# Side-chain changes in a minibinder against a DUF2922 protein

The starting design is a 78-residue minibinder that rests a long loop and its second helix against a DUF2922 domain-containing protein from Candidatus Avacidaminococcus intestinavium.

Target sequence: MSKVLELVFKDAKGKTKSFNINDPRDTVTKAEAETAMKSIITANVFNTTNGDLTDISEARVRTTVVEPLA

Starting binder sequence: MLSEEERRRRYRELKKLALRLIYYDGKLSGDIEVNFNVDDPDFEENAKKLARIAIELLRGFADEVDEELIEEIEKEIQ

In silico complex, binder last:
């Protein structure tokens, strides 16, 4: 089982871009994630192929389970 | 004021620092590229901001972090 915290932004062209943290704490809240995402947008030091990050789209945790076949 | 050669050297050093944090041990990833313009008068401060954001994300959200690496980088971006 693996978990990835996905911080999904919109860029200047309205496309989604993500910044991911592998193996996040189990206690991460939406409020914490969105606060960090606003700071990332304000700092404006990340660049994408479509320009700067402009908005939050979503903060989510993706969980993946891989079960071997018997 | 720094000479152009010194500015480019500092840019490369700071970019390497930020990339060490972003890609170290696979903890951070994504579709976002790091792109600093060395001719930007704020290039050094922008590289330091990137490193501080990477540290904030690791400390804030990762289950475990390499505190020795983080502290090493914090001293370098003073």
């Amino acid at each position: 089982m693996s978990k990835v915290l996905e911080l999904v932004f919109k860029d200047a062209k309205g496309k989604t871009k993500s910044f991911n943290i592998n193996d996040p704490r189990d206690t991460v809240t939406k409020a914490e994630a969105e606060t960090a995402m606003k700071s990332i947008i304000t700092a404006n030091v990340f660049n994408t192929t479509n320009g700067d990050l402009t908005d939050i789209s979503e903060a989510r945790v993706r969980t993946t389970v891989v079960e071997p076949l018997a | 004021m720094l000479s152009e050669e010194e500015r480019r050297r500092r840019y490369r050093e700071l970019k390497k620092l930020a990339l060490r944090l972003i890609y170290y041990d696979g903890k951070l990833s994504g579709d976002i590229e790091v792109n600093f313009n060395v001719d930007d008068p704020d290039f050094e401060e922008n590289a330091k901001k990137l490193a501080r954001i990477a540290i904030e994300l690791l400390r804030g959200f990762a289950d475990e972090v390499d505190e020795e690496l983080i502290e090493e980088i914090e001293k370098e971006i003073q």

The binder's loop pairs through backbone hydrogen bonds with target strand residues S18, N20 and N22, and with target loop residue N47. Its second helix covers target F19, I40, V45 and F46, and sets binder F61 among target L5, V28, E32, A33 and A36. Every binding outcome here is computed from predicted structures, and neither structures nor outcomes are measured. Each variant is built on, and compared with, the best design so far, called the parent.

## I32F

Binder loop residue I32 lies against target F9, S18, F19, F46 and L53. With I32F, the complex is predicted to hold much as before. The ring adds target K17 and T48 while binder I53 loses touch with target F46, so gain and loss may cancel.

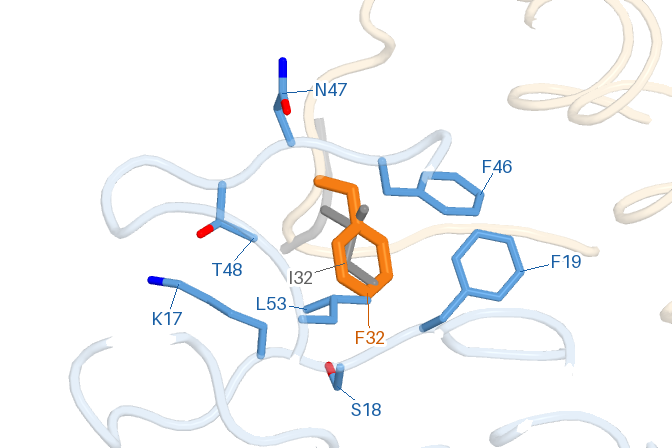
I32F near target F19, F46 and L53, with the old side chain gray, the new one orange and target residues blue. The close-ups each come from a single predicted structure, whose polar contacts are dashed; the discussion ignores those that don't recur across predictions.

## F61D

Binder F61 fills the pocket around target L5, V28 and A36, and its backbone pairs with target R25. Relative to the parent, F61D is predicted to bind far worse. No reliable pose emerges, but a short, charged side chain plausibly suits this largely nonpolar pocket poorly.

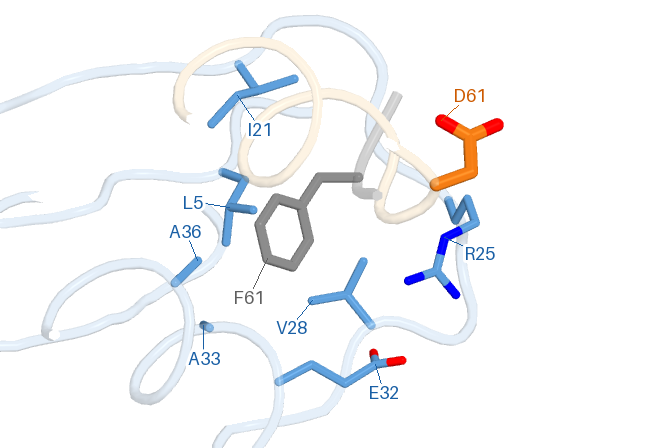
F61D laid onto the parent's pose, among target L5, V28, E32 and A36.

## G26Q

In the binder's loop, G26 makes a backbone hydrogen bond to target N22. Once G26Q is introduced, the predicted interaction persists essentially unaltered. Glutamine keeps that bond and adds no contact, suggesting that the main chain does the work.

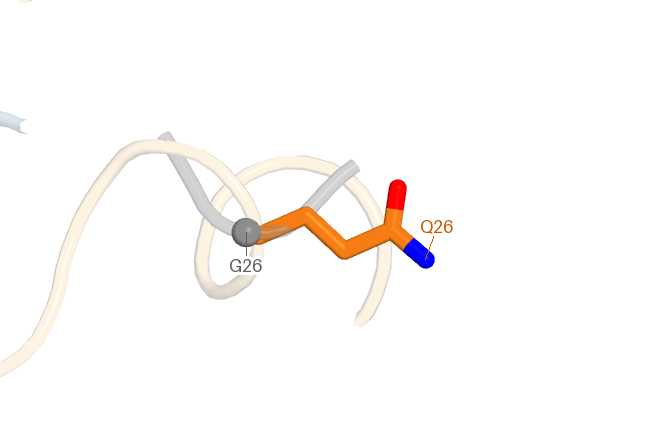
G26Q, with no target residue close enough to be drawn.

## I53F/F61Y

On the binder's second helix, I53 touches target I40 and F46, while F61 occupies the pocket by target L5. For binding to the target, I53F/F61Y is predicted to be very harmful. The variant cannot be placed with confidence. Both side chains grow, so crowding is possible, but neither change can be blamed alone.

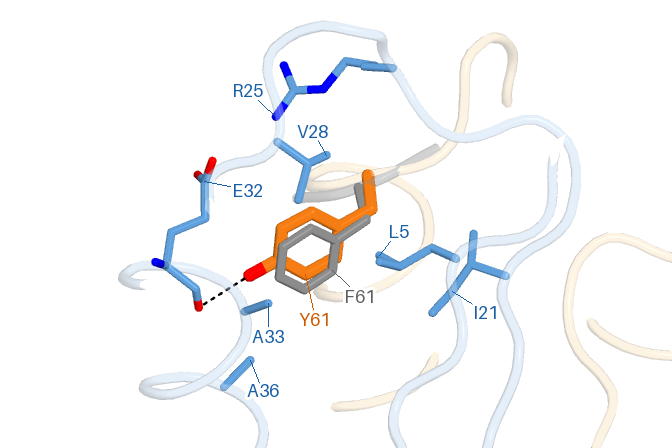
F61Y among target L5, I21, V28 and A36.

## E33K

Binder loop residue E33 pairs its backbone with that of target N47. The modelled interaction between the target and the E33K variant is largely unaffected. The pairing survives the charge reversal, presumably because it needs no particular side chain.

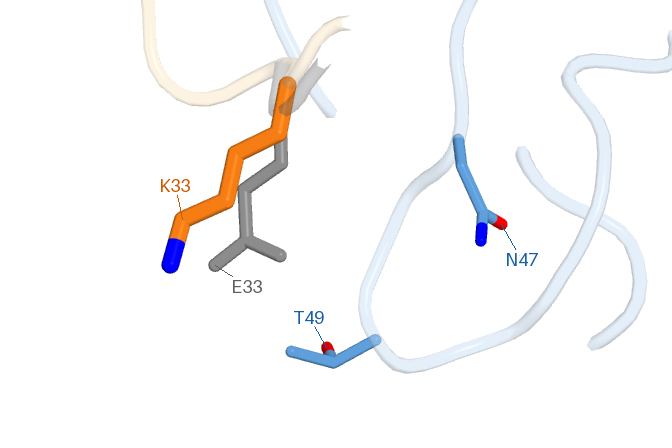
E33K beside target N47 and T49.

## E33T

E33T puts a short, branched residue at the same binder position, opposite target N47. Predicted affinity for the target is maintained. Threonine makes the same backbone bond, again suggesting that this side chain matters little.

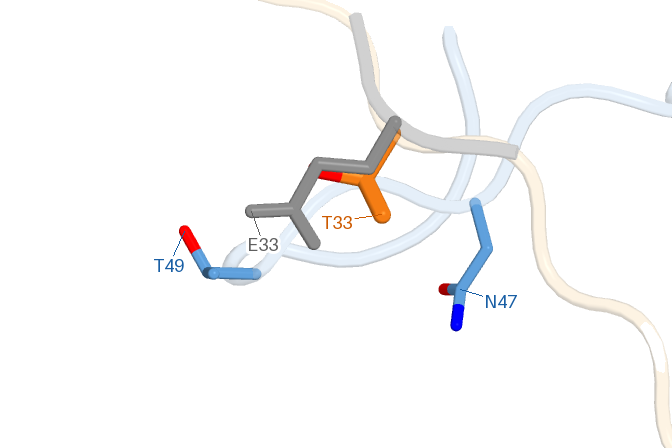
E33T beside target N47 and T49.

## I53F/L57A

Binder I53 meets target I40 and F46, and L57, one helical turn along, meets target F19 and I40. With I53F/L57A, the complex is expected to stay about as strong. Binder F53 spreads over target F19, I40, V45 and F46, whereas A57 only grazes target F19. The larger residue may compensate for the smaller, or depend on the room it frees.

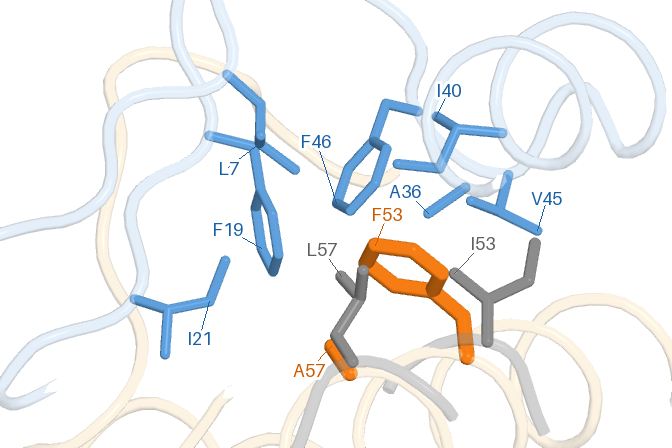
I53F/L57A facing target F19, I40, V45 and F46.

## F61E

F61E replaces the binder ring that contacts target L5, V28, E32, A33 and A36. Relative to the parent, this variant is predicted to bind worse. Glutamate reaches target L5, I21 and V28 and keeps the backbone bond to target R25. The likely costs are lost packing against the target helix and a negative charge close to target E32.

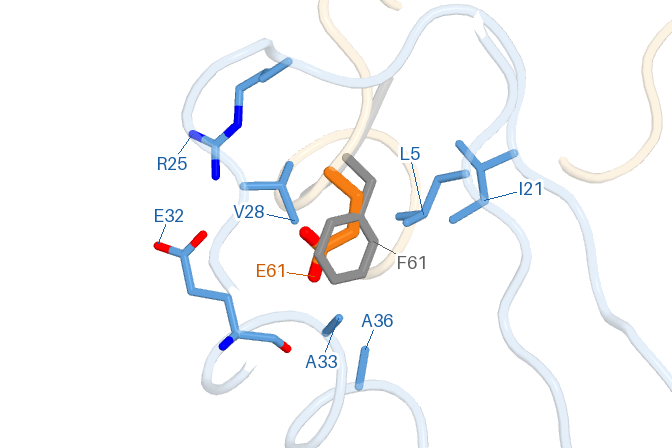
F61E among target L5, I21, V28 and E32.

## K27G/N35K

In the binder's loop, K27 pairs with the backbone of target N22 and forms a salt bridge with target D23, while N35 touches target N47. Once K27G/N35K is introduced, the predicted interaction strengthens, and this variant becomes the parent.

Binder K35 lies along target N44 through N47, with a hydrogen bond to target N44, a backbone bond to target V45 and a salt bridge to target D52. The strand pairing also shifts: binder G27 pairs with target N20, binder S29 moves from target N20 to S18, and binder G26 releases target N22. Binder D31 trades its backbone bond to target S18 for a salt bridge with target K17. Lysine's reach and glycine's flexibility may both help, but their effects cannot be separated.

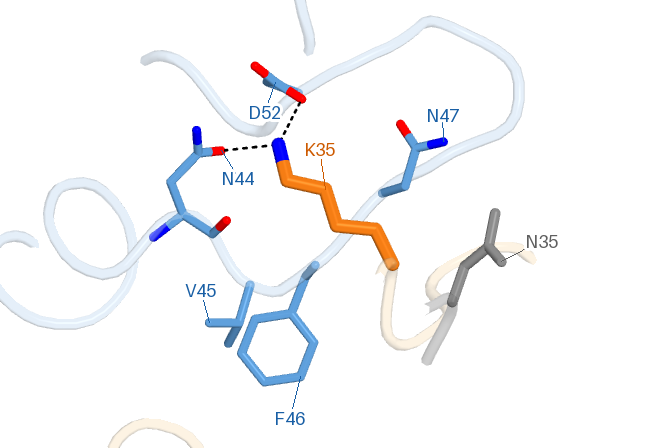
N35K alongside target N44, V45, F46, N47 and D52.

## D25A

Binder D25, on the first helix, shares a backbone hydrogen bond with target N22. For binding, D25A is predicted to be beneficial, and it is carried forward. The bond remains, binder G26 now pairs with target N20, and binder F61 gains target I21. Binder S29 loses one bond to target S18, and binder L57 leaves target I40. A small, neutral residue may let the backbone settle better against the target strand.

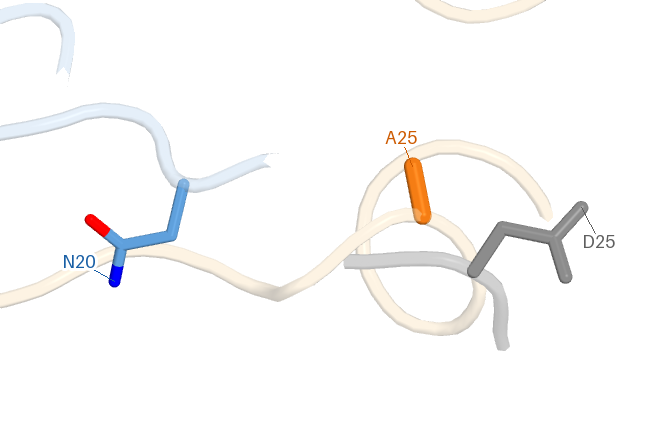
D25A near target N20.

## D42N/D63K

Of these binder loop residues, D42 has no lasting target contact, and D63 pairs with the backbone of target D23. The computed interaction between the target and the D42N/D63K variant is little affected. Binder K63 adds packing and a salt bridge with target D23, and binder S29 regains its lost bond to target S18. These gains do not explain the flat result.

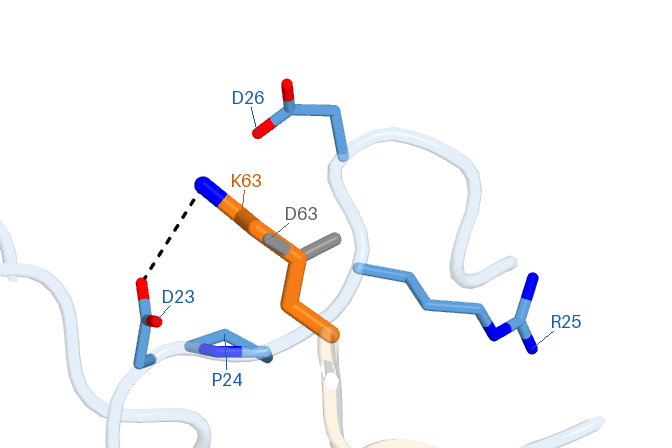
D63K beside target D23, P24, R25 and D26.

## L28I/G60K

L28I/G60K alters binder L28, which rests on target F19, and binder G60, whose backbone bonds to target R25. Expected affinity stays about level. Both contacts persist and lysine finds no further partner, which may be why little changes.

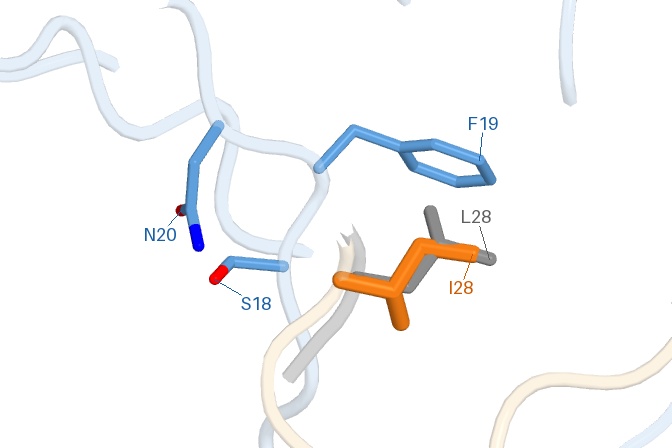
L28I against target S18, F19 and N20.

## D31P

Binder loop residue D31 forms a salt bridge with target K17, touches target T48 and T49, and hydrogen-bonds to the latter's side chain and backbone. Owing to D31P, the modelled complex weakens. Proline touches target K17 and T49, and binder S29 gains packing against target S18. The salt bridge and the hydrogen bonds to target T49 are gone, however, which likely accounts for the decline.

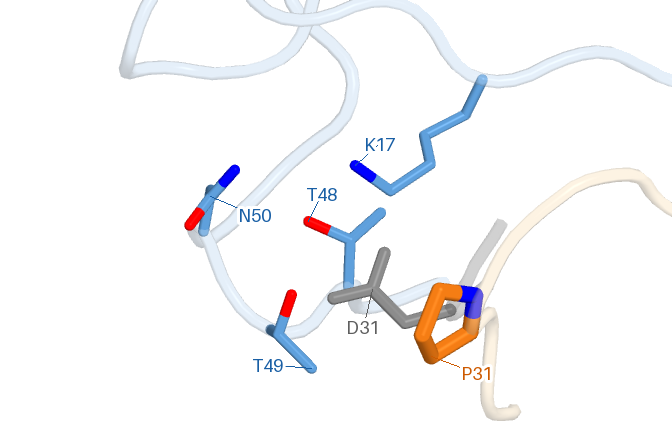
D31P near target K17, T48 and T49.

## K35M/E56W

Binder K35 engages target N44 through N47 and D52, while E56, on the binder's second helix, touches target A36. Relative to the parent, K35M/E56W is expected to bind far worse. Methionine retains only target N47, and tryptophan contacts target A36 and S39. Loss of the lysine's network is a plausible cause, although the bulky tryptophan may also contribute.

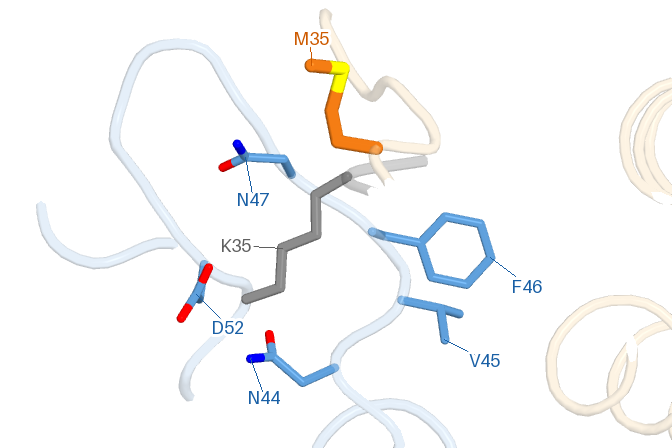
K35M with target N44, V45, F46, N47 and D52.

## R8K

Binder R8 sits on the first helix and makes no persistent contact with the target. Once R8K is introduced, predicted binding remains much the same. Lysine also stays out of the interface and preserves the charge, so there is probably little to disturb.

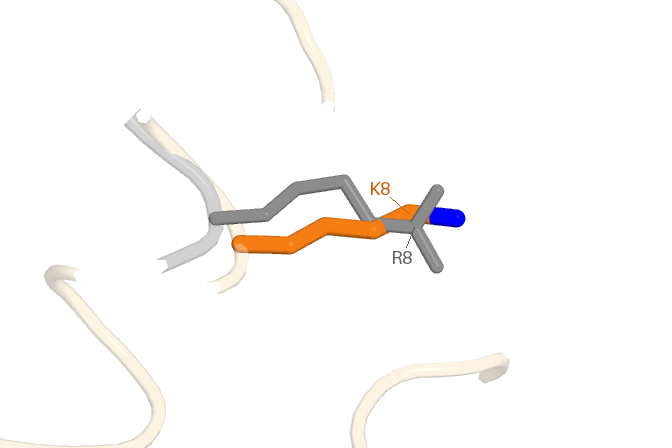
R8K, with no target residue near enough to be shown.

## E56M

Binder E56 faces the target helix and touches only its A36. For binding to the target, E56M is predicted to be beneficial, and it joins the parent. Methionine spans target A36, S39 and I40. Binder L57 also gains target I21, and binder S29 recovers a bond to the backbone of target S18. A flexible, nonpolar chain seems to suit this surface, reaching target I40 where glutamate and tryptophan do not.

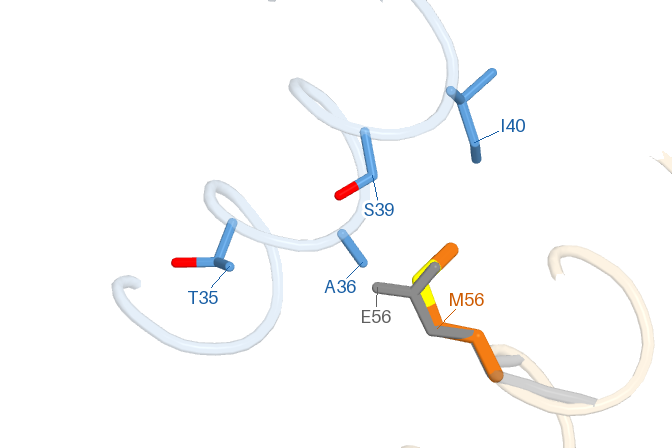
E56M against target T35, A36, S39 and I40.

## D63K

Binder D63, whose backbone pairs with target D23, now changes alone. The predicted interaction between the target and the D63K variant is essentially unaffected. Lysine again adds packing and a salt bridge with target D23. Such a pair may gain little if water competes for both charges.

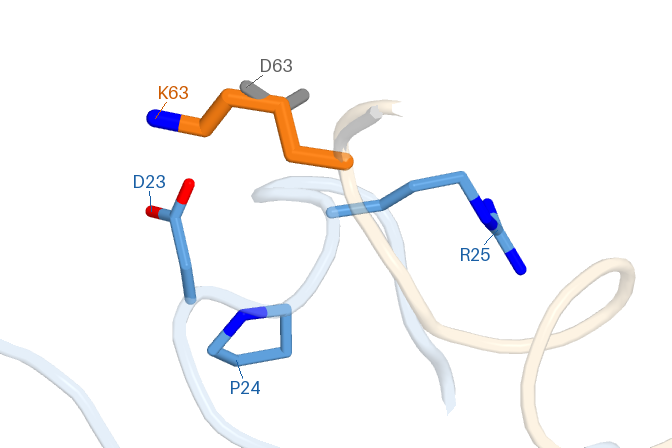
D63K beside target D23, P24 and R25.

## L28I

L28I, this time alone, reshapes the binder side chain lying on target F19. Computed affinity is maintained. Isoleucine keeps that contact, and binder I22 joins it. Binder S29 exchanges hydrogen bonds to target S18 for one to target N20, while binder D31 loses packing with target T49 and nears the like-charged target D11. These shifts appear to balance.

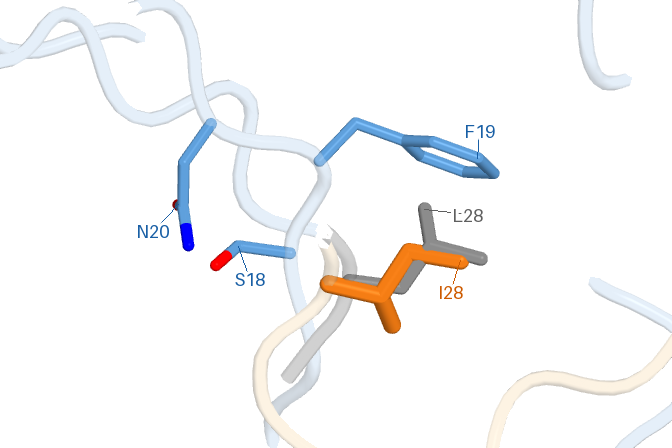
L28I next to target S18, F19 and N20.

## F61L

In the current parent, binder F61 contacts target L5, I21, V28, E32, A33 and A36. Owing to F61L, the complex is predicted to weaken greatly. Leucine falls short of target A33 and A36. Among other shifts, binder M56 loses target I40, while binder I22 and I53 gain target F46 and A43, respectively. Nonpolar character alone seems insufficient without the ring's size and shape. The contacts do not explain why leucine costs more than glutamate, though the parents differ.

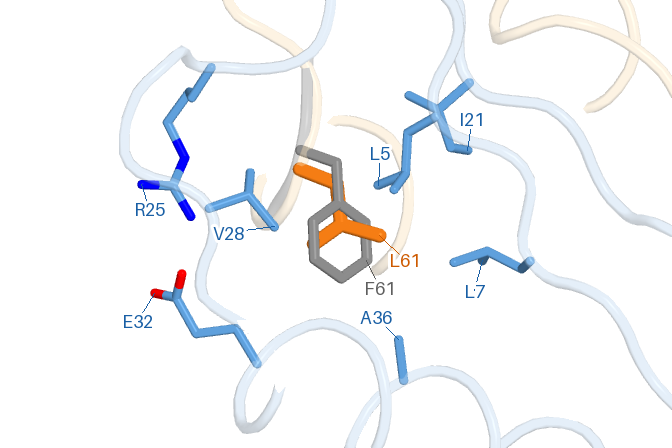
F61L among target L5, I21, V28, E32 and A36.

## D25A/K27G/N35K/E56M

The best design overall carries D25A/K27G/N35K/E56M. It is predicted to bind far better than the starting design, and its interface is modelled with confidence.

Final binder sequence: MLSEEERRRRYRELKKLALRLIYYAGGLSGDIEVKFNVDDPDFEENAKKLARIAIMLLRGFADEVDEELIEEIEKEIQ

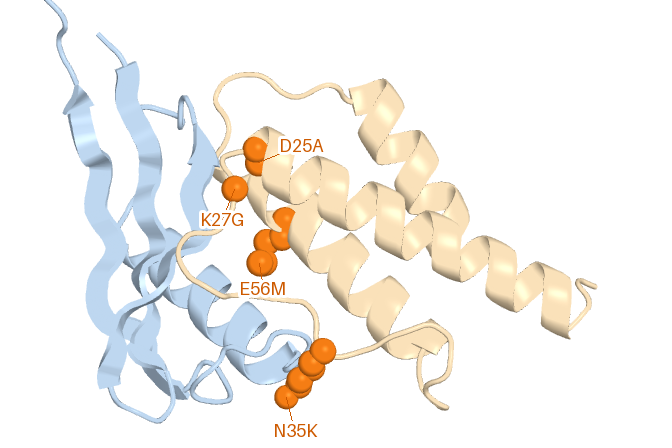
The whole final complex, with the target pale blue, the binder pale orange and the side chains that differ from the start as orange spheres.

## What this target wants from a binder

The predictions favor a binder whose backbone pairs with the target strand from S18 to N22, with small residues at binder positions 25 and 27. They favor aspartate at binder position 31, linking target K17 and T49, and lysine at 35, reaching along the target loop to D52. The evidence for binder G27 and K35 comes only from paired changes.

On the binder's second helix, the predictions favor flexible, nonpolar methionine at 56 against target A36, S39 and I40. Most clearly, they favor phenylalanine at binder position 61, filling the pocket from target L5 and I21 across to A33 and A36.

They disfavor acidic residues or leucine at binder position 61, proline at 31, and the pairs I53F/F61Y and K35M/E56W. The substitutions tried at binder positions 26, 33, 60 and 63, which bond through the backbone, leave predicted binding about the same, as do the nonpolar swaps at 28 and 32.